# Mutating a minibinder against an NADPH-dependent FMN reductase-like protein

A valine in the target's C-terminal loop marks one edge of this binding site, beside a largely nonpolar helix face bordered by acidic residues. The target is an NADPH-dependent FMN reductase-like domain-containing protein from Gammaproteobacteria, possibly a single domain of it, and the binder has 75 residues.

Target sequence: MQAMRDALLDGAGAPEIDDVEARALSPFDAAPEDVLAAEALILMTPENLGYMSGALKDFFDRSYYPCLERTQGKPYALVIRAGTDGTGTRRGVETIVTGLRWRAIQEPLICRGEWRPEFVDQCRELGMLVAAGLEAGVF

Starting binder: SKEFRKVLFLIRVLSKYIDGARLFRTLQRRYGPRLTDDEVNSIGSDFSFSSDEDALYVKTKDGTVRFAKESIVRR

Predicted complex (target, then binder):
Amino acid sequence: MQAMRDALLDGAGAPEIDDVEARALSPFDAAPEDVLAAEALILMTPENLGYMSGALKDFFDRSYYPCLERTQGKPYALVIRAGTDGTGTRRGVETIVTGLRWRAIQEPLICRGEWRPEFVDQCRELGMLVAAGLEAGVF
Amino acid sequence: SKEFRKVLFLIRVLSKYIDGARLFRTLQRRYGPRLTDDEVNSIGSDFSFSSDEDALYVKTKDGTVRFAKESIVRR
Repeated sequence: MQAMRDALLDGAGAPEIDDVEARALSPFDAAPEDVLAAEALILMTPENLGYMSGALKDFFDRSYYPCLERTQGKPYALVIRAGTDGTGTRRGVETIVTGLRWRAIQEPLICRGEWRPEFVDQCRELGMLVAAGLEAGVF
Repeated sequence: SKEFRKVLFLIRVLSKYIDGARLFRTLQRRYGPRLTDDEVNSIGSDFSFSSDEDALYVKTKDGTVRFAKESIVRR
């Protein structure tokens, strides 16, 4: 997970992009104010017992109602690191963000199975996509 | 120029994920005034090369607009 997070930040920090600042926060440390201040979000979770991490769920439990009807249309991307499937985790996150009316930038990035170095490259590309979209003003 | 390199980078990254007509209009509006005429003319060849050698296709509410590659000067 840390290598994937670092890759997201690296992609978002591409030298051609100079009007976007990316920051990584633990879900335990993130607050509704961070959501309101951000122009886009990248949500990243492992699949734990067929669902999102306890940390991400804690963030949503604290943030859902303070963000409701104040963050509609917020662009987001979702990254899931799953052992086999990831669909339960995807469904769980999508149920919440649909209620918040956040807007998916693309299909979730689901990194399944045995660790592969390609997962790092995919995260770098996603970070780059999100930052580039903000820089260009297309989200 | 630096602005031209940024525009090419944004096209390369965003073109496969975002509607091409929206992307093209946004980039032209935001960065077009900062580019030389030669730079603006070369942007279309980057779009056309990724999906069609003959033309850049821009989808709008009213349909698809085709810009022939020969009308976009290659230097």

All structures and outcomes here come from computational predictions of the interface, not from measurements. Each round mutates the working design, meaning the best binder so far. Residues belong to the binder unless labelled as the target's.

## Round 1: p.Phe9Asn, p.Lys16Arg, p.Tyr17Glu

On the binder's first helix, Phe9 rests against target Glu16, Ile17 and Met128. Lys16 forms a salt bridge with target Glu125, while Tyr17 hydrogen-bonds to that glutamate and touches target Leu129.

The variant ranks worse than the starting design and cannot be placed reliably on the target. Losing both aromatic rings probably removes useful packing, and Glu17 may repel target Glu125.

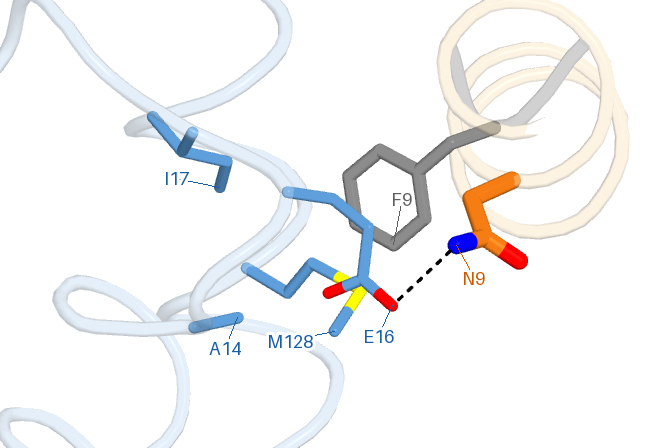
The p.Phe9Asn site, with the old side chain gray, the new one orange, and target Ala14, Glu16, Ile17 and Met128 blue. The close-ups each come from a single predicted structure, whose polar contacts are dashed; the text goes by what most predictions agree on, which may be fewer bonds.

## Round 2: p.Phe9Arg, p.Tyr17Ser

The same rings, which cover target Ile17, Met128 and Leu129, change while Lys16 stays. Predicted affinity decreases, and the binding geometry is uncertain. Neither a charged arginine nor a small serine seems a good substitute on this nonpolar surface, though their effects cannot be separated.

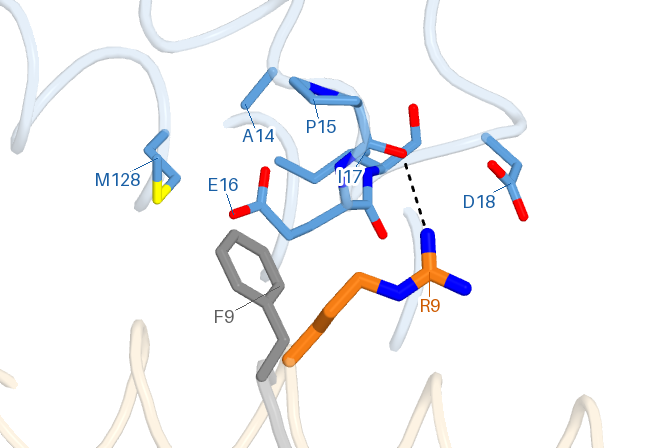
The p.Phe9Arg mutation beside target Glu16, Ile17, Asp18 and Met128.

## Round 3: p.Val13Glu, p.Tyr17Arg, p.Ile18Met

Val13 sits against target Met128 and Ala132, and Tyr17 meets target Glu125 and Leu129. Ile18, in the following loop, touches target Val138.

The calculation disfavors the combination and finds no dependable pose. One plausible cost is stripping water from a glutamate to fit it between nonpolar side chains.

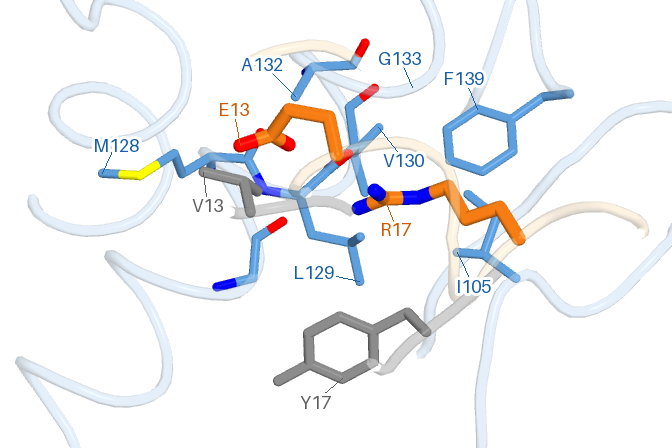
Mutations p.Val13Glu and p.Tyr17Arg, overlaid on the earlier pose, near target Met128, Leu129 and Ala132.

## Round 4: p.Thr26Ala, p.Tyr31His

On the second helix, Thr26 contacts target Val138, and Tyr31 hydrogen-bonds to the backbone of target Glu135. Predicted affinity increases greatly, and this variant becomes the working design.

Ala26 still meets the valine, while His31 keeps the hydrogen bond and also leans on target Glu135. Leu27 now reaches target Ala136. Arg30 shifts its packing from target Ala136 to Gly137 and gains a bond to the backbone of target Leu134. The smaller alanine may let the helix settle closer, but neither mutation is tested alone.

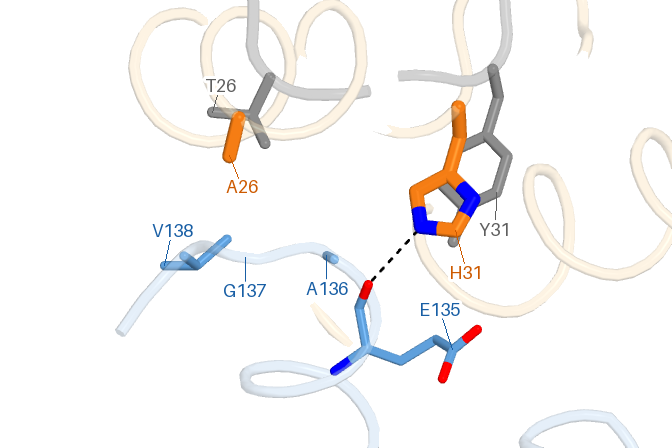
Mutations p.Thr26Ala and p.Tyr31His along target Glu135 through Val138.

## Round 5: p.Lys2Asp, p.Phe9Leu, p.Arg74Tyr

In the new working design, Lys2 pairs with target Asp18, and the loop residue Arg74 with target Asp19 and Glu135. Phe9 spans target Ala14, Glu16, Ile17 and Met128.

By the model, this variant is far less likely to bind. Asp2 has no stable partner, Tyr74 only grazes the acids, and Leu9 falls short of target Ala14 and Met128. Lost charge pairing and reduced coverage probably outweigh the packing gained elsewhere along the first helix.

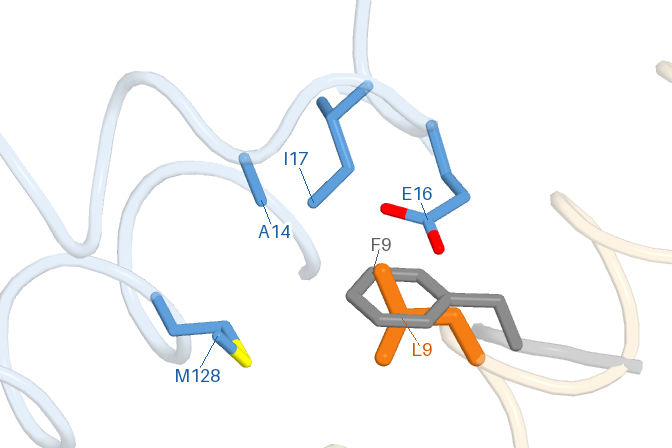
The p.Phe9Leu mutation among target Ala14, Glu16, Ile17 and Met128.

## Round 6: p.Leu14Asp, p.Lys16Phe, p.Leu27Ile

Leu14 of the first helix lies over target Ala132 and Gly133, Lys16 pairs with target Glu125, and Leu27 touches target Ala136.

The result ranks far worse, with no trustworthy placement. Aspartate would find no compensating charge on the alanine and glycine, and phenylalanine cannot form the salt bridge, so either could contribute.

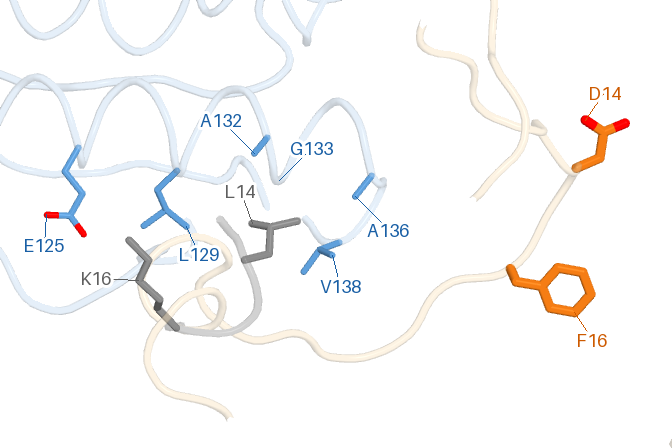
Mutations p.Lys16Phe and p.Leu14Asp, superimposed on the earlier pose, with target Glu125, Ala132 and Gly133.

## Round 7: p.Leu10Gln, p.Val13Ile, p.Arg74Glu

Leu10, midway along the first helix, nestles against target Ala132, Glu135 and Ala136. Val13 contacts target Met128 and Ala132, and Arg74 pairs with target Asp19 and Glu135.

Predicted affinity decreases sharply. Ile13 adds contact with target Leu129, but Gln10 retains only target Ala136, and Glu74 makes no lasting contact. Poorer nonpolar packing at position 10 and the charge reversal at 74 are the likelier causes.

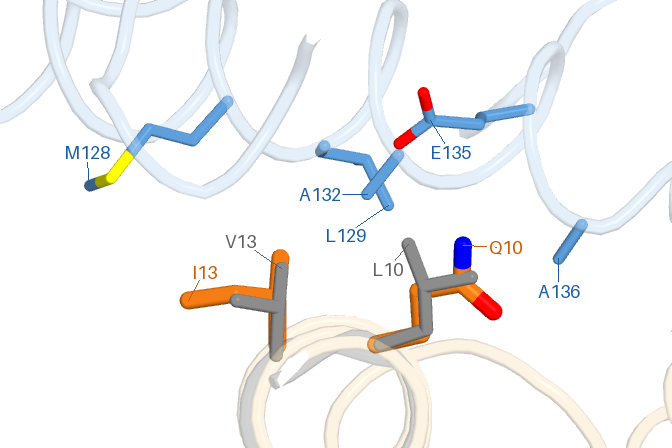
Mutations p.Val13Ile and p.Leu10Gln facing target Met128, Leu129, Ala132, Glu135 and Ala136.

## Round 8: p.Phe9Leu, p.Leu10Asp, p.Arg74Ile

Phe9 and Leu10 together cover a patch that includes target Ile17, Met128, Ala132 and Ala136, while Arg74 engages target Asp19 and Glu135.

This set is strongly disfavored by the calculation, which leaves the pose unresolved. An acid in the nonpolar patch may compound the loss of the ring and the positive charge.

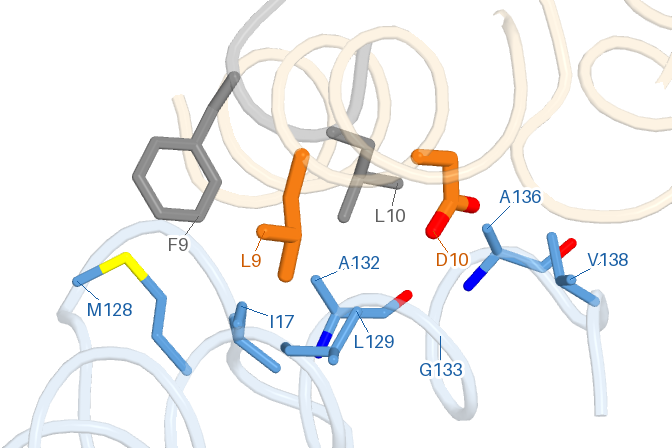
Mutations p.Phe9Leu and p.Leu10Asp, mapped onto the earlier pose, near target Ile17, Met128, Ala132 and Ala136.

## Round 9: p.Leu23Phe, p.Ala26Asp

Both residues face target Val138 from the second helix, Leu23 only marginally and Ala26 directly. The pair ranks far worse.

Phe23 now presses on the valine, but Asp26 leaves it and merely skims target Ala136 and Gly137. Arg22 also stops packing against the valine, and Arg74 loses target Glu135. Position 26 may lack room for a larger, charged group, although the new ring could also disturb the fit.

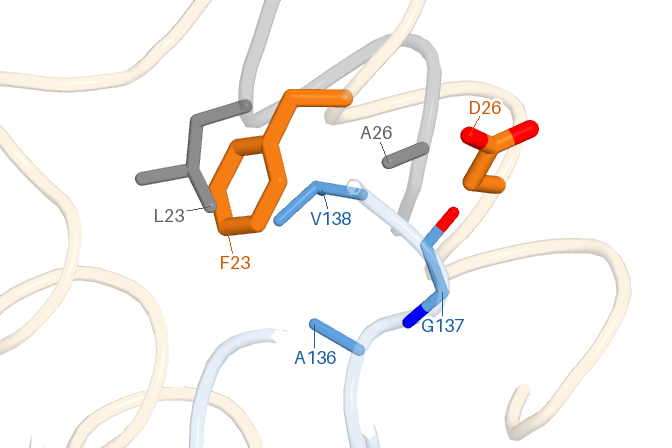
Mutations p.Ala26Asp and p.Leu23Phe beside target Ala136, Gly137 and Val138.

## Round 10: p.Leu10Glu, p.Arg74Met

Leu10 and Arg74 both meet target Glu135, with the leucine also covering target Ala132 and Ala136 and the arginine reaching target Asp19.

Binding becomes much less likely in the model, and no convincing arrangement emerges. Glu10 would put a negative charge near target Glu135 just as Met74 removes a positive one, which probably suits this acidic site poorly.

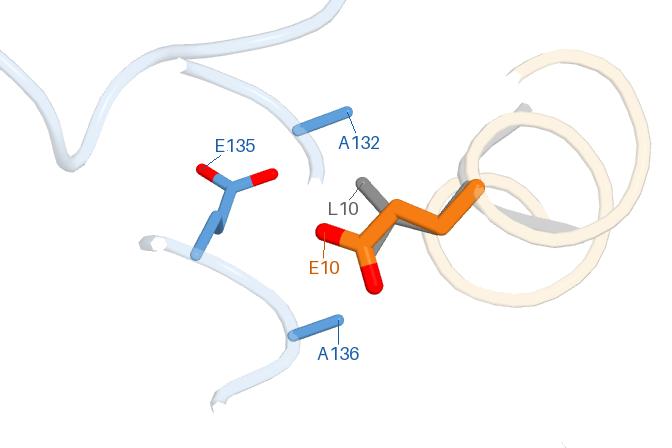
The p.Leu10Glu mutation with target Ala132, Glu135 and Ala136.

## Round 11: p.Arg22Gln, p.His31Lys

Arg22, on the second helix, lies against target Val138 and hydrogen-bonds to its backbone. His31 does the same with target Glu135.

Predicted affinity decreases. Gln22 hardly reaches the valine, and Lys31 finds no steady partner. Arg30 also loses its bond to target Leu134, and Arg74 its pairing with target Glu135. Moving a positive charge to position 31 apparently cannot make up for the missing backbone bonds.

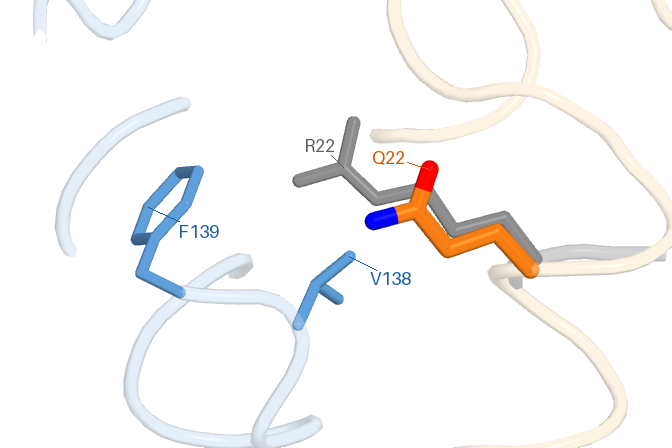
The p.Arg22Gln mutation next to target Val138 and Phe139.

## Round 12: p.Leu10Phe, p.Arg22Leu, p.Arg30Gln

Leu10 contacts target Ala132, Glu135 and Ala136. Arg22 and Arg30 bond to the target backbone at Val138 and Leu134, respectively.

The calculation disfavors this variant. Phe10 keeps the leucine's partners and Gln30 bonds to the backbone of target Glu135 and Ala136, but Leu22 disengages. Lys6 loses its salt bridge to target Asp19, and Val13 loses target Ala132. The missing Arg22 bond may matter, or the bulkier ring may nudge the first helix.

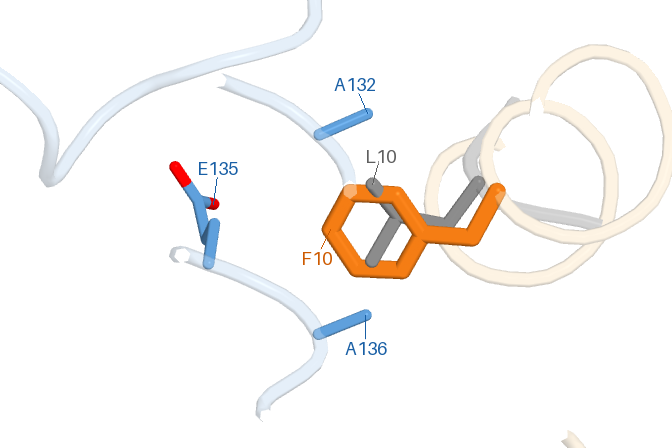
The p.Leu10Phe mutation against target Ala132, Glu135 and Ala136.

## Round 13: p.Lys6Pro, p.Leu10Lys, p.Ile18Val

Lys6 forms salt bridges with target Asp18, Asp19 and Glu135. Leu10, a turn along the helix, covers target Ala132 and Ala136, and Ile18 touches target Val138.

The variant ranks far worse and has no reliable pose. Proline removes the charge and may distort the helix, while Lys10 would bring a charge to the nonpolar patch.

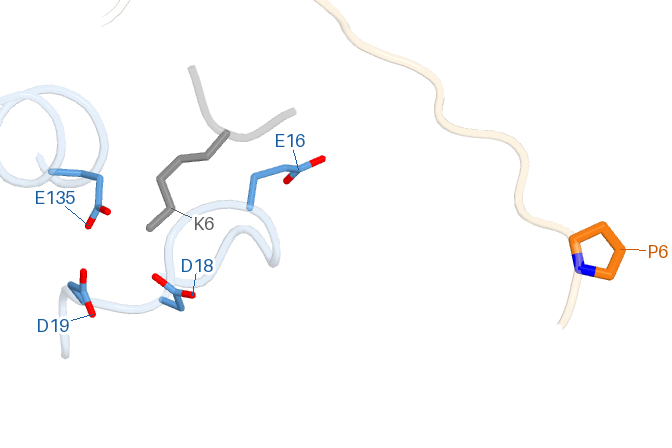
The p.Lys6Pro mutation, overlaid on the earlier pose, with target Glu16, Asp18, Asp19 and Glu135.

## Round 14: p.Arg5Glu, p.His31Tyr, p.Pro33Leu

Neither Arg5 in the first helix nor Pro33 in a loop has a consistent target contact. His31, which rests on target Glu135 and bonds to its backbone, reverts to tyrosine.

By the model, this variant is more likely to bind, and it becomes the working design. Glu5 and Leu33 also lack steady contacts, Tyr31 only brushes target Glu135 and Ala136, and Phe9, Leu27 and Arg30 each lose some packing. The contacts do not explain the gain, but histidine is evidently dispensable in this setting.

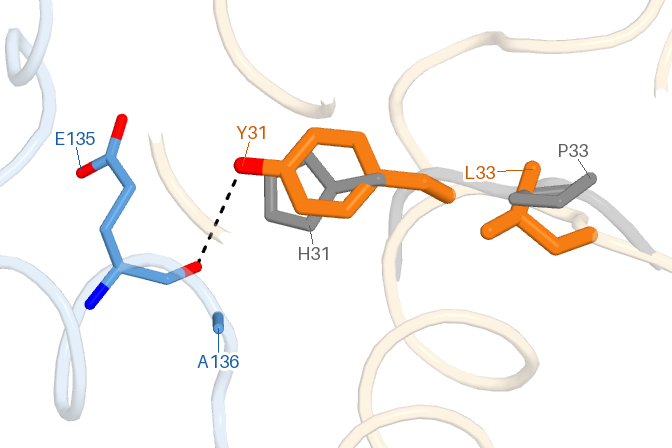
Mutations p.His31Tyr and p.Pro33Leu, shown with target Glu135 and Ala136.

## Round 15: p.Ala26Val, p.Leu27Phe, p.Ser50Lys

Ala26 sits against target Val138, Leu27 now only skims target Ala136, and Ser50, on a strand, has no regular target partner.

Predicted affinity falls steeply. Val26 touches target Gly137 and Val138, while Phe27 and Lys50 add little. Arg30 loses its bond to target Leu134, and Arg22 gives up packing on target Val138 and approaches the like-charged target Arg103. Added bulk plausibly displaces the second helix.

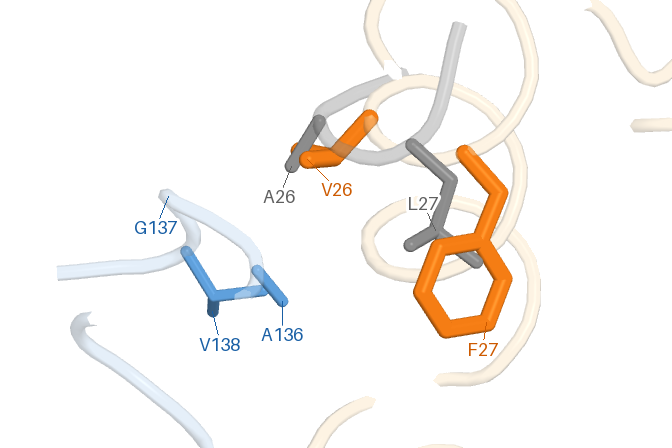
Mutations p.Ala26Val and p.Leu27Phe near target Ala136, Gly137 and Val138.

## Round 16: p.Tyr17Met, p.Leu23Gln, p.Leu27Ile

Tyr17 lies across target Glu125 and Leu129, hydrogen-bonding to the former. Leu23 and Leu27 make glancing contact with target Val138 and Ala136, respectively.

The calculation strongly disfavors these mutations. Met17 touches target Gln106 and Leu129 without the hydrogen bond, and positions 23 and 27 remain peripheral. Lys2 loses target Asp18, Lys6 loses target Asp19, and Leu14 loses target Gly133. The tyrosine may therefore help align the whole first helix.

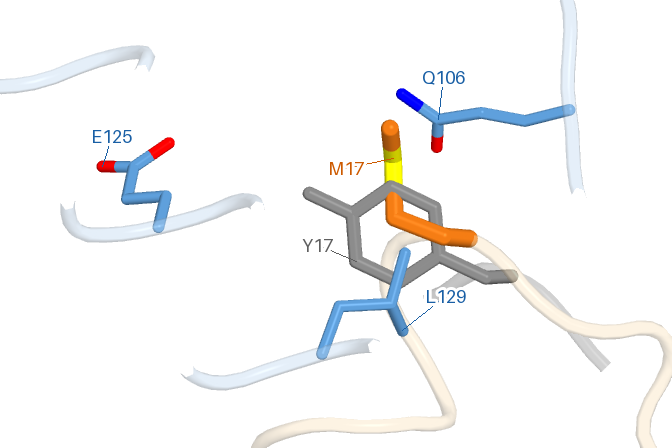
The p.Tyr17Met mutation among target Gln106, Glu125 and Leu129.

## Round 17: p.Leu14Phe, p.Arg30Leu

Leu14 covers target Ala132 and Gly133. Arg30 rests on target Ala136 and bonds to the backbone of target Leu134 and Glu135.

This pair ranks far worse. Phe14 extends to target Leu129 and Val138, but Leu30 keeps only the alanine contact. Salt bridges from Lys2 to target Asp18 and from Lys6 to target Asp19 disappear, and Arg22 nears target Arg103. Extra nonpolar contact probably cannot replace hydrogen bonds at the end of the target helix, and the ring itself may shift the binder.

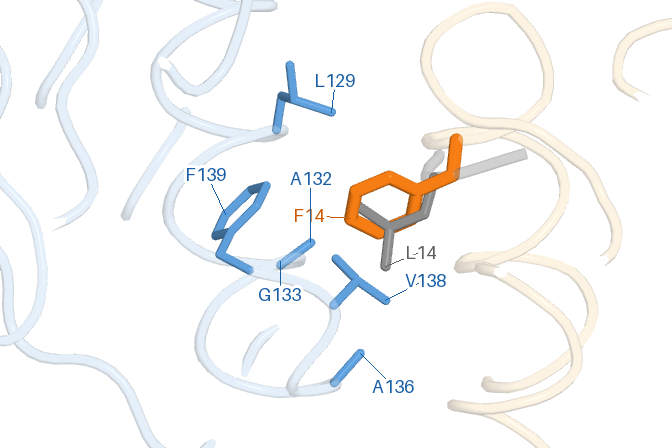
The p.Leu14Phe mutation with target Leu129, Ala132, Gly133 and Val138.

## The design with p.Arg5Glu, p.Thr26Ala and p.Pro33Leu

The best design overall comes from round 14. It ranks far better than the start, and its interface is predicted with confidence. Position 31 is tyrosine again, leaving Ala26 as the only changed residue in steady contact with the target.

Final sequence: SKEFEKVLFLIRVLSKYIDGARLFRALQRRYGLRLTDDEVNSIGSDFSFSSDEDALYVKTKDGTVRFAKESIVRR

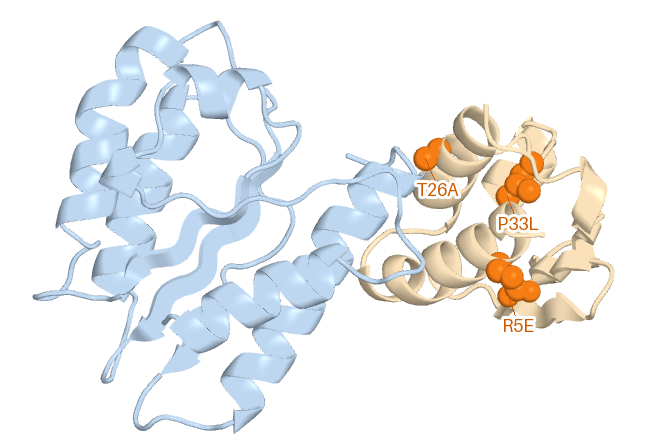
The final complex, with the target pale blue, the binder pale orange and side chains that differ from the start as orange spheres.

## What this target wants from a binder

Because every round combines mutations, preferences at single positions are inferences. The predictions favor a nonpolar stripe of Phe9, Leu10, Val13 and Leu14 over target Ile17, Met128, Ala132, Gly133 and Ala136. Tyr17 extends it with a ring that can also hydrogen-bond to target Glu125. Around the stripe they favor positive side chains: Lys2, Lys6 and Arg74 toward target Asp18, Asp19 and Glu135, and Lys16 toward target Glu125.

At the target's C-terminus, the favored arrangement sets nonpolar Ile18 and small Ala26 against target Val138, with Arg22 and Arg30 donating hydrogen bonds to the target backbone. The predictions disfavor variants that put polar or charged groups in the stripe, proline at position 6, or more bulk at position 26, as well as those that trade salt bridges and backbone bonds for extra packing.